The target was a bacterial ester cyclase.

Target sequence: MTSYFKAIRSAFDDRSIRRGIIIAEGQLVACQTWIEGTFVREFTMSPAGPLPPNGRRVIFDLINIFRFDDQGRLVEEWVRTDYRSFLRQLGAEGR

Starting minibinder sequence: MKFNIDLKEALEELKEKFKEDEKVQAKADDYIKQFQKEKGGLSKKELLKIFLFIFEVLLSVLN

Here is the predicted structure of the unmutated complex.
């Protein structure tokens, strides 16, 4: 379901995405991704639960690894990020 | 995290959700046609492009 993406669209203005390194081997594709937005409304689906806005520019820095099967279906994803940094930018650490 | 996402089906669902967005309609149609043309399957880089397009639309960041 798209509720997570709706929550992001509702909470952040001036959203953008950039990609960095993209490499593929066998069934796997890895990429760097940066997602940015200005935190201006409540973010109901943050990792720390609902958070009030703080007006700050937030950068969500990701490494993604995707696996596509022989039929071209996306079957697995690993995501890594610095959740402490992300939560700090959202104003959640120190609560 | 495990999935079972057919990207062609995901493109069709995206078109239904964003019916009034001409750019989404046009790009999704082009990718759907690629599935029809590539009988041997799309490369992993092509599959990634399609997935990233879907992701960008869901975040409303499509250029």

All structures and effects on binding were computed from models of the complex, not measured.

The first design put arginine in place of binder Ser60, which lay against target Arg9, and methionine in place of Val61, which touched target Arg15, Ser16 and Ile17. Predicted binding was weaker, so the starting sequence remained the baseline. The binder could not be placed reliably, perhaps because the added positive charge faced target arginines.

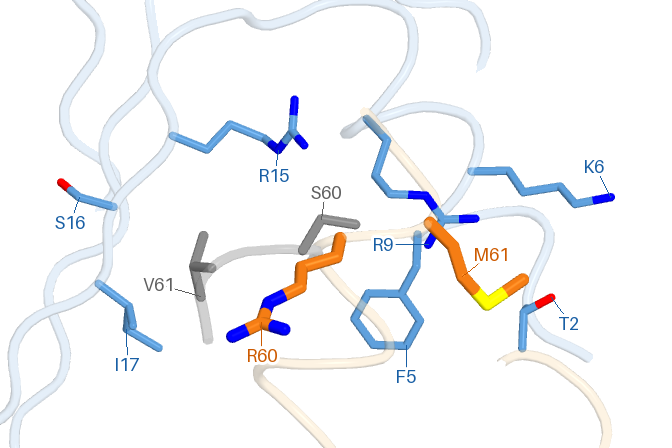
Arg60 and Met61 overlaid near target Arg9, Arg15 and Ile17, with old side chains gray, new ones orange and target residues blue. Dashes in these pictures mark polar contacts in a single prediction; the description keeps to bonds found in a majority of the models.

Next came tyrosine in place of Asn4, glutamine in place of Leu48 and aspartate in place of Ser60. Asn4 had grazed target Arg73 and Leu74, Leu48 had nestled against target Ile22, Val29 and Phe66, and Ser60 had met target Arg9. The combination was predicted to be deleterious. No dependable arrangement emerged; a polar amide plausibly suited the hydrophobic patch less well than leucine.

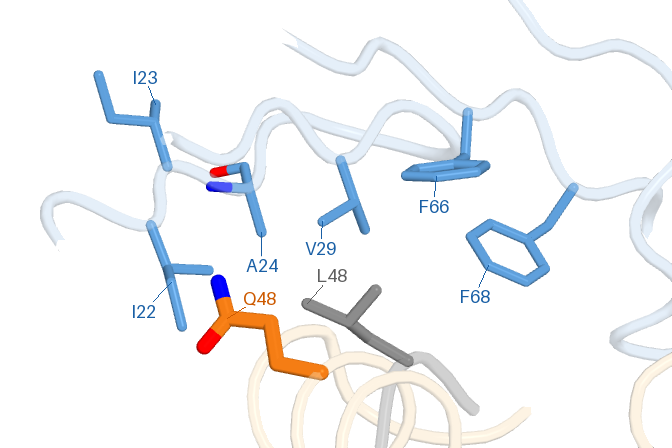
Glutamine in place of Leu48, near target Ile22, Val29 and Phe66.

Aspartate in place of Glu56 shortened a side chain in the binder's third helix that touched target Ile17 and formed a salt bridge with target Arg19. Predicted affinity was much higher, and this became the baseline. Asp56 kept the salt bridge but left Ile17, while binder Ser60 eased away from target Arg9. The shorter acid may have held the charge pair with less flexibility, though the contacts hardly explained so large a gain.

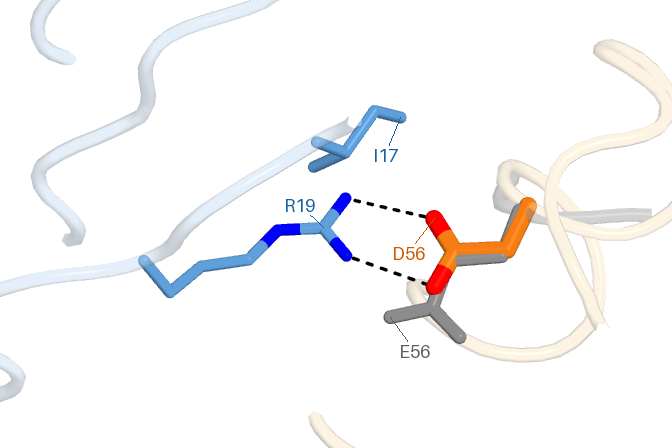
Aspartate in place of Glu56, with target Ile17 and Arg19.

Serine in place of Asn4, tyrosine in place of Leu47 and isoleucine in place of Val61 followed. On the target, the old residues had respectively hydrogen-bonded to Arg73, rested on Phe68 and Gly72, and touched Arg15 and Ile17. Predicted affinity was lower. Tyr47 added hydrogen bonds to the target backbone at Asp70 and Gly72, and Ile61 reached target Ser16, but Ser4 lost the Arg73 bond. New hydrogen bonds may not have repaid the cost of stripping water from polar groups.

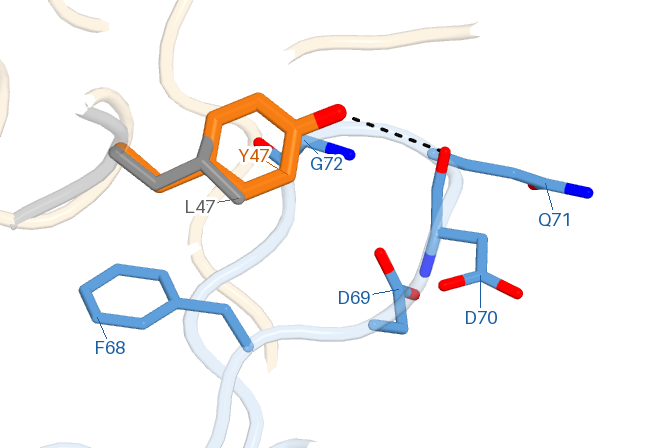
Tyrosine in place of Leu47, beside target Phe68, Asp70 and Gly72.

Another design carried leucine in place of Phe3, which lay along target residues Leu74 to Glu77, and arginine in place of Leu58, which touched target Phe5 and made a backbone hydrogen bond to target Arg9. The pair was predicted to be beneficial and was kept. Leu3 still met target Leu74 and Val75, preserving the backbone pairing with Val75. Arg58 retained the old contacts and added a hydrogen bond to target Thr2, a possible source of the gain, although neither mutation was tested alone.

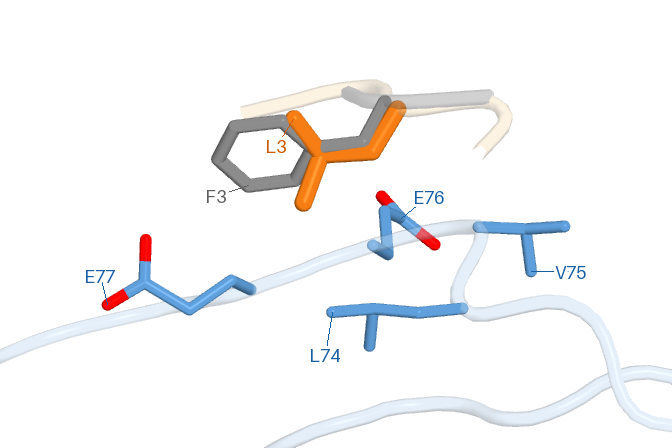
Leucine in place of Phe3, along target Leu74 to Glu77.

Methionine in place of Ile5 was combined with asparagine in place of Asp56 and isoleucine in place of Leu59. Ile5 had paired backbones with target Leu74, Asp56 had bridged to target Arg19, and Leu59 had touched target Phe5 and Ile8. Predicted binding was far weaker, with no trustworthy placement. Neutralizing the acid was a likely cost, but the reshaped hydrophobic residues could also have contributed.

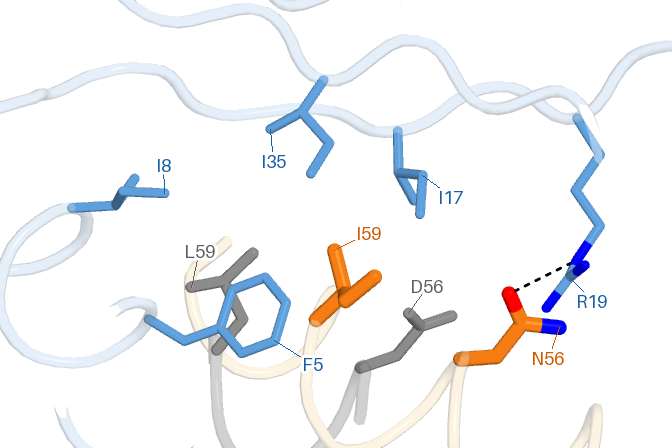
The Ile59 and Asn56 mutations, near target Phe5, Ile8 and Arg19.

Phenylalanine in place of Leu59 was tried by itself, enlarging the side chain facing target Phe5 and Ile8. It was predicted to be severely damaging. The binder's position became uncertain, suggesting that the ring was hard to accommodate in this particular sequence.

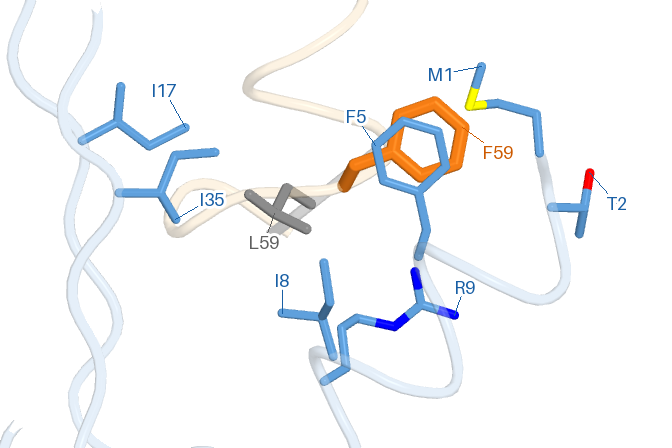
Phenylalanine in place of Leu59, overlaid near target Phe5, Ile8 and Ile35.

The next design had leucine in place of Lys2, valine in place of Leu3 and phenylalanine in place of Leu52. Lys2 had formed a salt bridge with target Glu76, Leu3 had adjoined target Leu74 and Val75, and Leu52 had leaned on target Arg19. Predicted affinity was much lower. There was no reliable complex to inspect, but losing the charge pair may have loosened the binder's N-terminal segment.

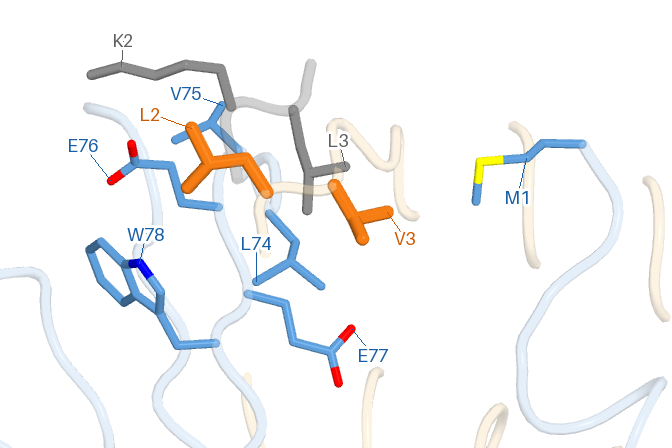
The Leu2 and Val3 mutations, beside target Leu74, Val75 and Glu76.

Phenylalanine in place of Leu47 and methionine in place of Leu52 altered two third-helix residues, the former touching target Phe68 and Gly72, the latter target Arg19. Together they were predicted to be strongly deleterious. The binder sat differently, with Met52 against target Ile22 and Phe66 and Phe47 lacking a stable partner. One or both leucines had probably helped to set the helix's position.

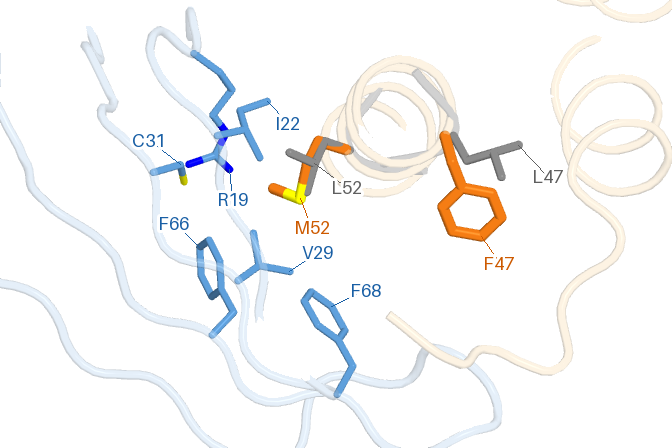
An overlay of the Phe47 and Met52 mutations, with target Arg19, Ile22, Phe66 and Phe68.

Tyrosine in place of Lys2 came with arginine in place of Lys45 and phenylalanine in place of Leu47. Their target partners had been Glu76 for Lys2, Ile22 to Ala24 for Lys45, and Phe68 and Gly72 for Leu47. The design had far weaker predicted binding and no well-defined placement. Both the loss of Lys2 and the introduction of Phe47 had appeared in earlier setbacks, making either a suspect.

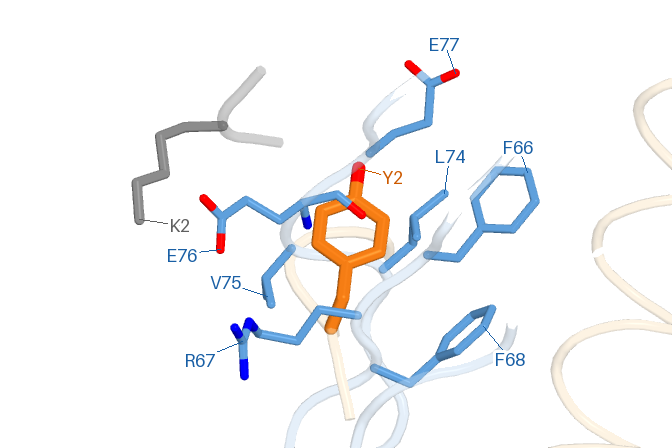
Tyrosine in place of Lys2, overlaid near target Arg67 and Glu76.

Serine in place of Asn4, valine in place of Ile32 and arginine in place of Leu47 were tested together. Asn4 had hydrogen-bonded to target Arg73, Ile32 in the second helix had no lasting target contact, and Leu47 had covered target Phe68 and Gly72. Predicted affinity fell sharply. In a changed binding arrangement, Ser4 bonded to the backbone of target Asp70, while Val32 and Arg47 made no consistent contact. A charge may have been a poor match for the Phe68 surface.

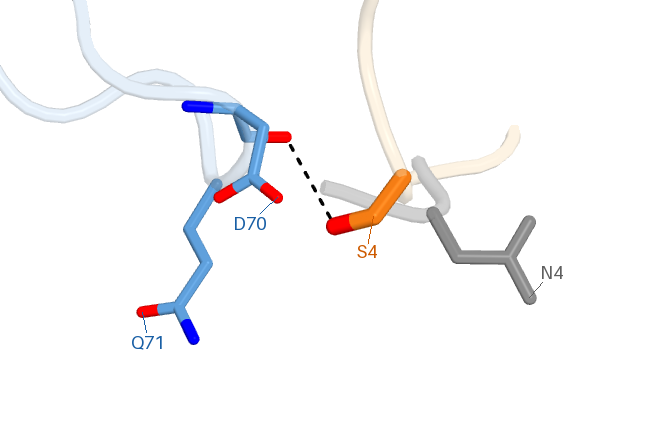
An overlay of serine in place of Asn4, with target Asp70 and Gln71.

Then came aspartate in place of Asn4 and leucine in place of both Arg58 and Val61. On the target, Asn4 had engaged Arg73; Arg58 had reached Thr2, Phe5 and Arg9; and Val61 had met Arg15 and Ile17. The set was predicted to be highly damaging. Asp4 formed a salt bridge with Arg73 and Leu61 added target Ser16, but the Thr2 hydrogen bond vanished and binder Lys44 left target Val29. Losing Arg58 may have mattered, though these modest changes did not explain the size of the drop.

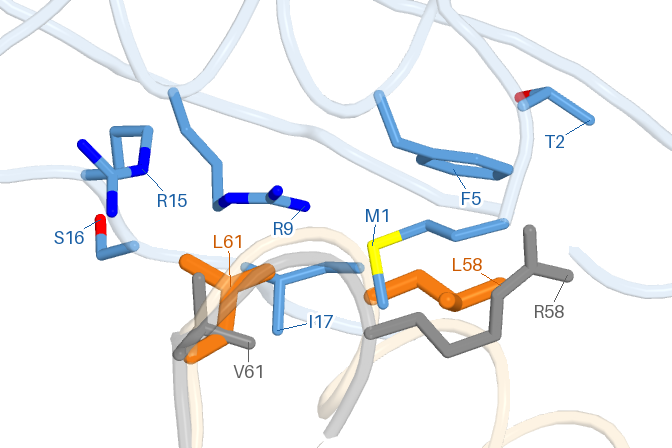
The Leu58 and Leu61 mutations, near target Thr2, Phe5, Arg15 and Ile17.

Alanine in place of Lys44 was joined by phenylalanine in place of Leu59 and isoleucine in place of Ser60. Lys44 had touched target Gln27, Val29 and Phe68, Leu59 had met target Phe5 and Ile8, and Ser60 had only brushed target Arg9 and Arg15. Predicted binding was stronger, and all three entered the baseline. Ala44 kept only Gln27, Ile60 barely reached Arg15, and binder Arg58 let go of Phe5 and Arg9. Phe59, however, settled among target Phe5, Ile8, Arg9, Arg15, Ile17 and Ile35, with a backbone hydrogen bond to Arg15. Since it had fared badly alone, one or both companion mutations apparently let the ring fit.

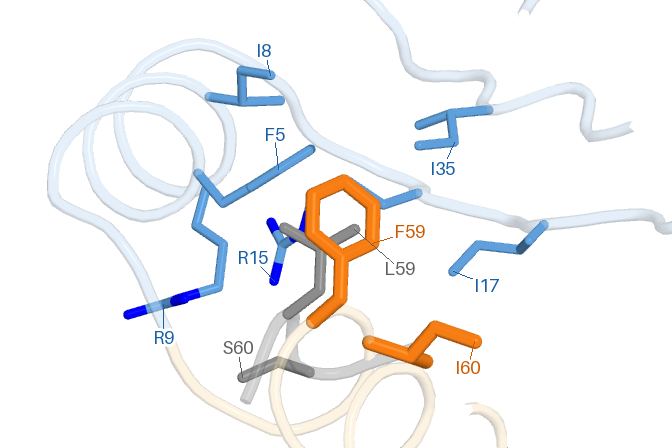
The Phe59 and Ile60 mutations, with target Phe5, Ile8, Arg15 and Ile35.

The following design used isoleucine in place of Val24 and leucine in place of both Gln34 and Lys45. Only Lys45 had steadily touched the target, at Ile22 and Ala24. These mutations were predicted to be advantageous and were carried forward. Ile24 and Leu34 in the second helix stayed off the interface, Leu45 merely skimmed it, and binder Ile60 gained a backbone hydrogen bond to target Arg15. The benefit may have been indirect, through the binder's own packing.

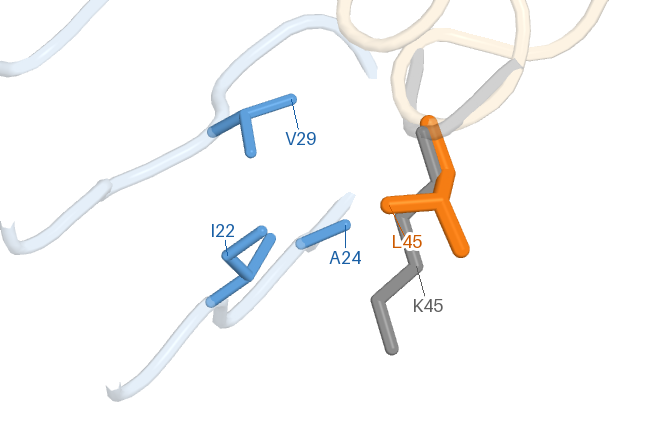
Leucine in place of Lys45, near target Ile22, Ala24 and Val29.

Asparagine in place of Asp21, a loop residue without a steady target partner, accompanied tyrosine in place of Leu47 and phenylalanine in place of Leu52. Leu47 had contacted target Phe68 and Gly72, and Leu52 target Arg19. The result was predicted to be roughly neutral, and the baseline stood. Tyr47 added a bond to the Gly72 backbone and Phe52 reached target Cys31 and Phe66, but binder Leu48 lost target Ile22 and Cys31. Gains and losses seemingly cancelled.

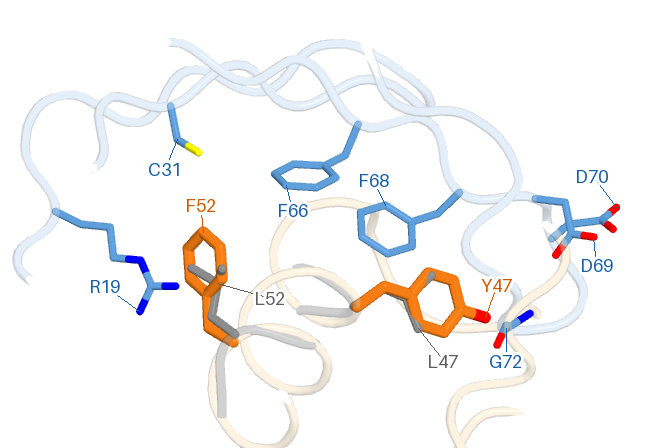
The Tyr47 and Phe52 mutations, with target Arg19, Cys31, Phe66 and Phe68.

Threonine in place of Ile60 changed a residue that now lay along target Arg15, Ser16 and Ile17 and hydrogen-bonded through its backbone to Arg15. Predicted affinity was lower. Thr60 only grazed those residues and lost the bond, suggesting that isoleucine's larger nonpolar surface helped to seat this end of the helix.

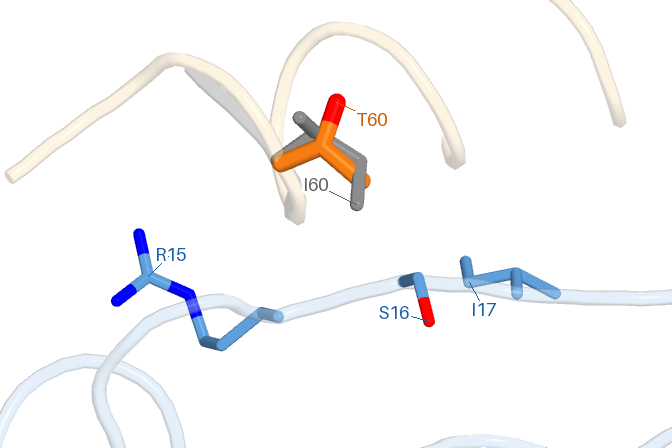
Threonine in place of Ile60, beside target Arg15, Ser16 and Ile17.

Another design put valine in place of both Phe51 and Phe55, and aspartate in place of Phe59. Phe51 had rested on target Phe66 and Leu74, while the other two rings shared target Phe5, Ile17 and Ile35. Predicted binding was much weaker. Val51 kept its partners and added target Phe68, but Val55 only brushed target Arg19, and Asp59 retained just Phe5. Lost hydrophobic packing at positions 55 and 59 was the likeliest cause.

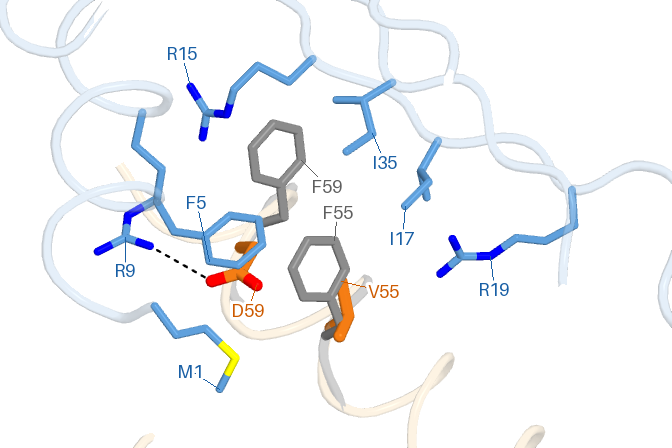
The Val55 and Asp59 mutations, near target Phe5, Ile17 and Ile35.

Phenylalanine in place of Leu3 was tried with tyrosine in place of Asn4 and methionine in place of Arg58. Leu3 had touched target Leu74 and Val75, Asn4 had skimmed target Arg73 and Leu74, and Arg58 had rested on target Met1. The trio was predicted to be very deleterious. Phe3 reached target Glu76 and Glu77, and Tyr4 met Arg73 and Val75, but Met58 only grazed target Arg9, and binder Ile60 lost packing against target Arg15 and Ser16. A looser helix end may have outweighed the added aromatic contacts.

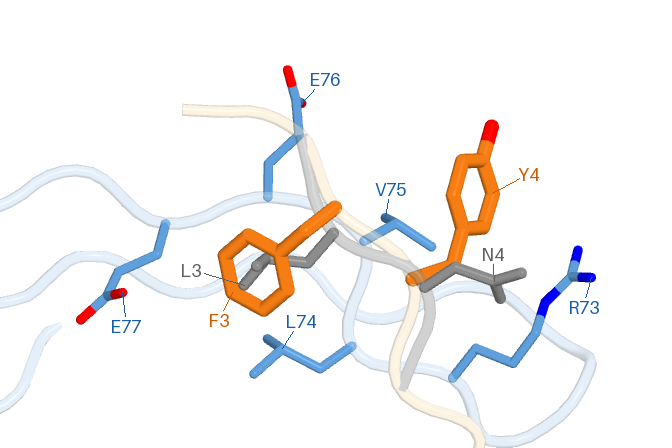
The Phe3 and Tyr4 mutations, along target Arg73 to Glu77.

Valine in place of Leu47, which touched target Phe68 and Gly72, was paired with aspartate in place of Ile60, which lined target Arg15 to Ile17. Predicted affinity was far lower, and no credible placement emerged. As with threonine, a polar residue at position 60 probably sacrificed packing, and the shorter valine may have added to the loss.

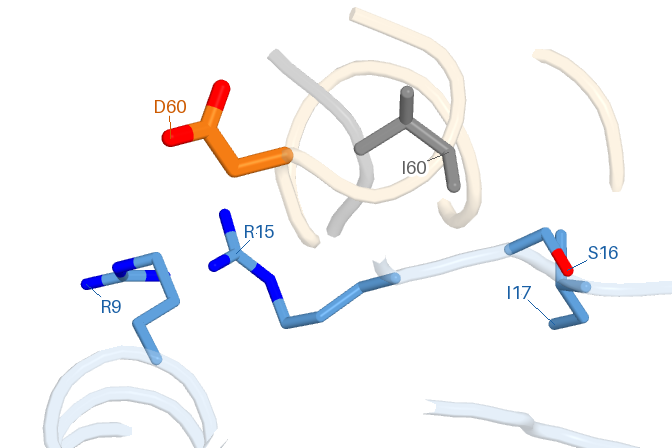
Aspartate in place of Ile60, near target Arg9, Arg15, Ser16 and Ile17.

The best design overall carried Leu3, Ile24, Leu34, Ala44, Leu45, Asp56, Arg58, Phe59 and Ile60, and its predicted binding was much stronger than that of the starting binder.

Final sequence: MKLNIDLKEALEELKEKFKEDEKIQAKADDYIKLFQKEKGGLSALELLKIFLFIFDVRFIVLN

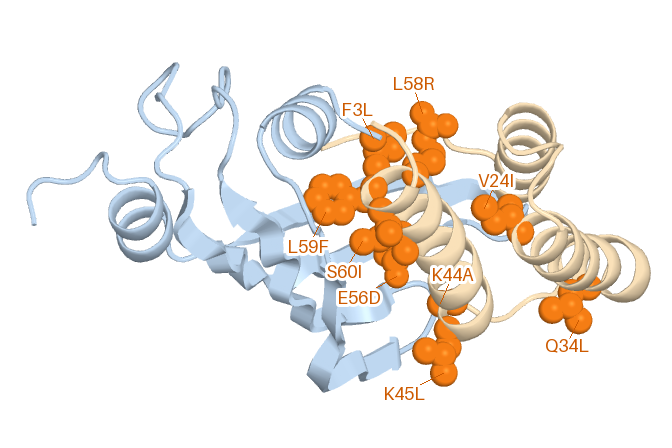
The final complex, with the target pale blue, the binder pale orange and mutated side chains as orange spheres.

The predictions favored a binder that held this target in two ways. Its N-terminal segment paired backbones with target Gly72, Leu74, Val75 and Glu77, supported by leucine at position 3 and a salt bridge from Lys2 to target Glu76. Its third helix supplied a hydrophobic face: Leu47, Leu48 and Phe51 covered the area around target Phe66 and Phe68, while Phe55 and Phe59 covered target Phe5, Ile17 and Ile35. Phe59 was favored only once Ala44 and Ile60 accompanied it. Beside that face, the predictions preferred a short acid at position 56 for target Arg19, isoleucine over threonine at 60 and, less certainly, arginine at 58.

The predictions disfavored designs that removed the charge at binder position 2 or 56, shrank the rings at 55 and 59, put a charge at 47, or introduced polar residues at 48 or 60. Most of those mutations came in groups, so their individual costs remained uncertain, and extra contacts alone did not ensure higher predicted affinity.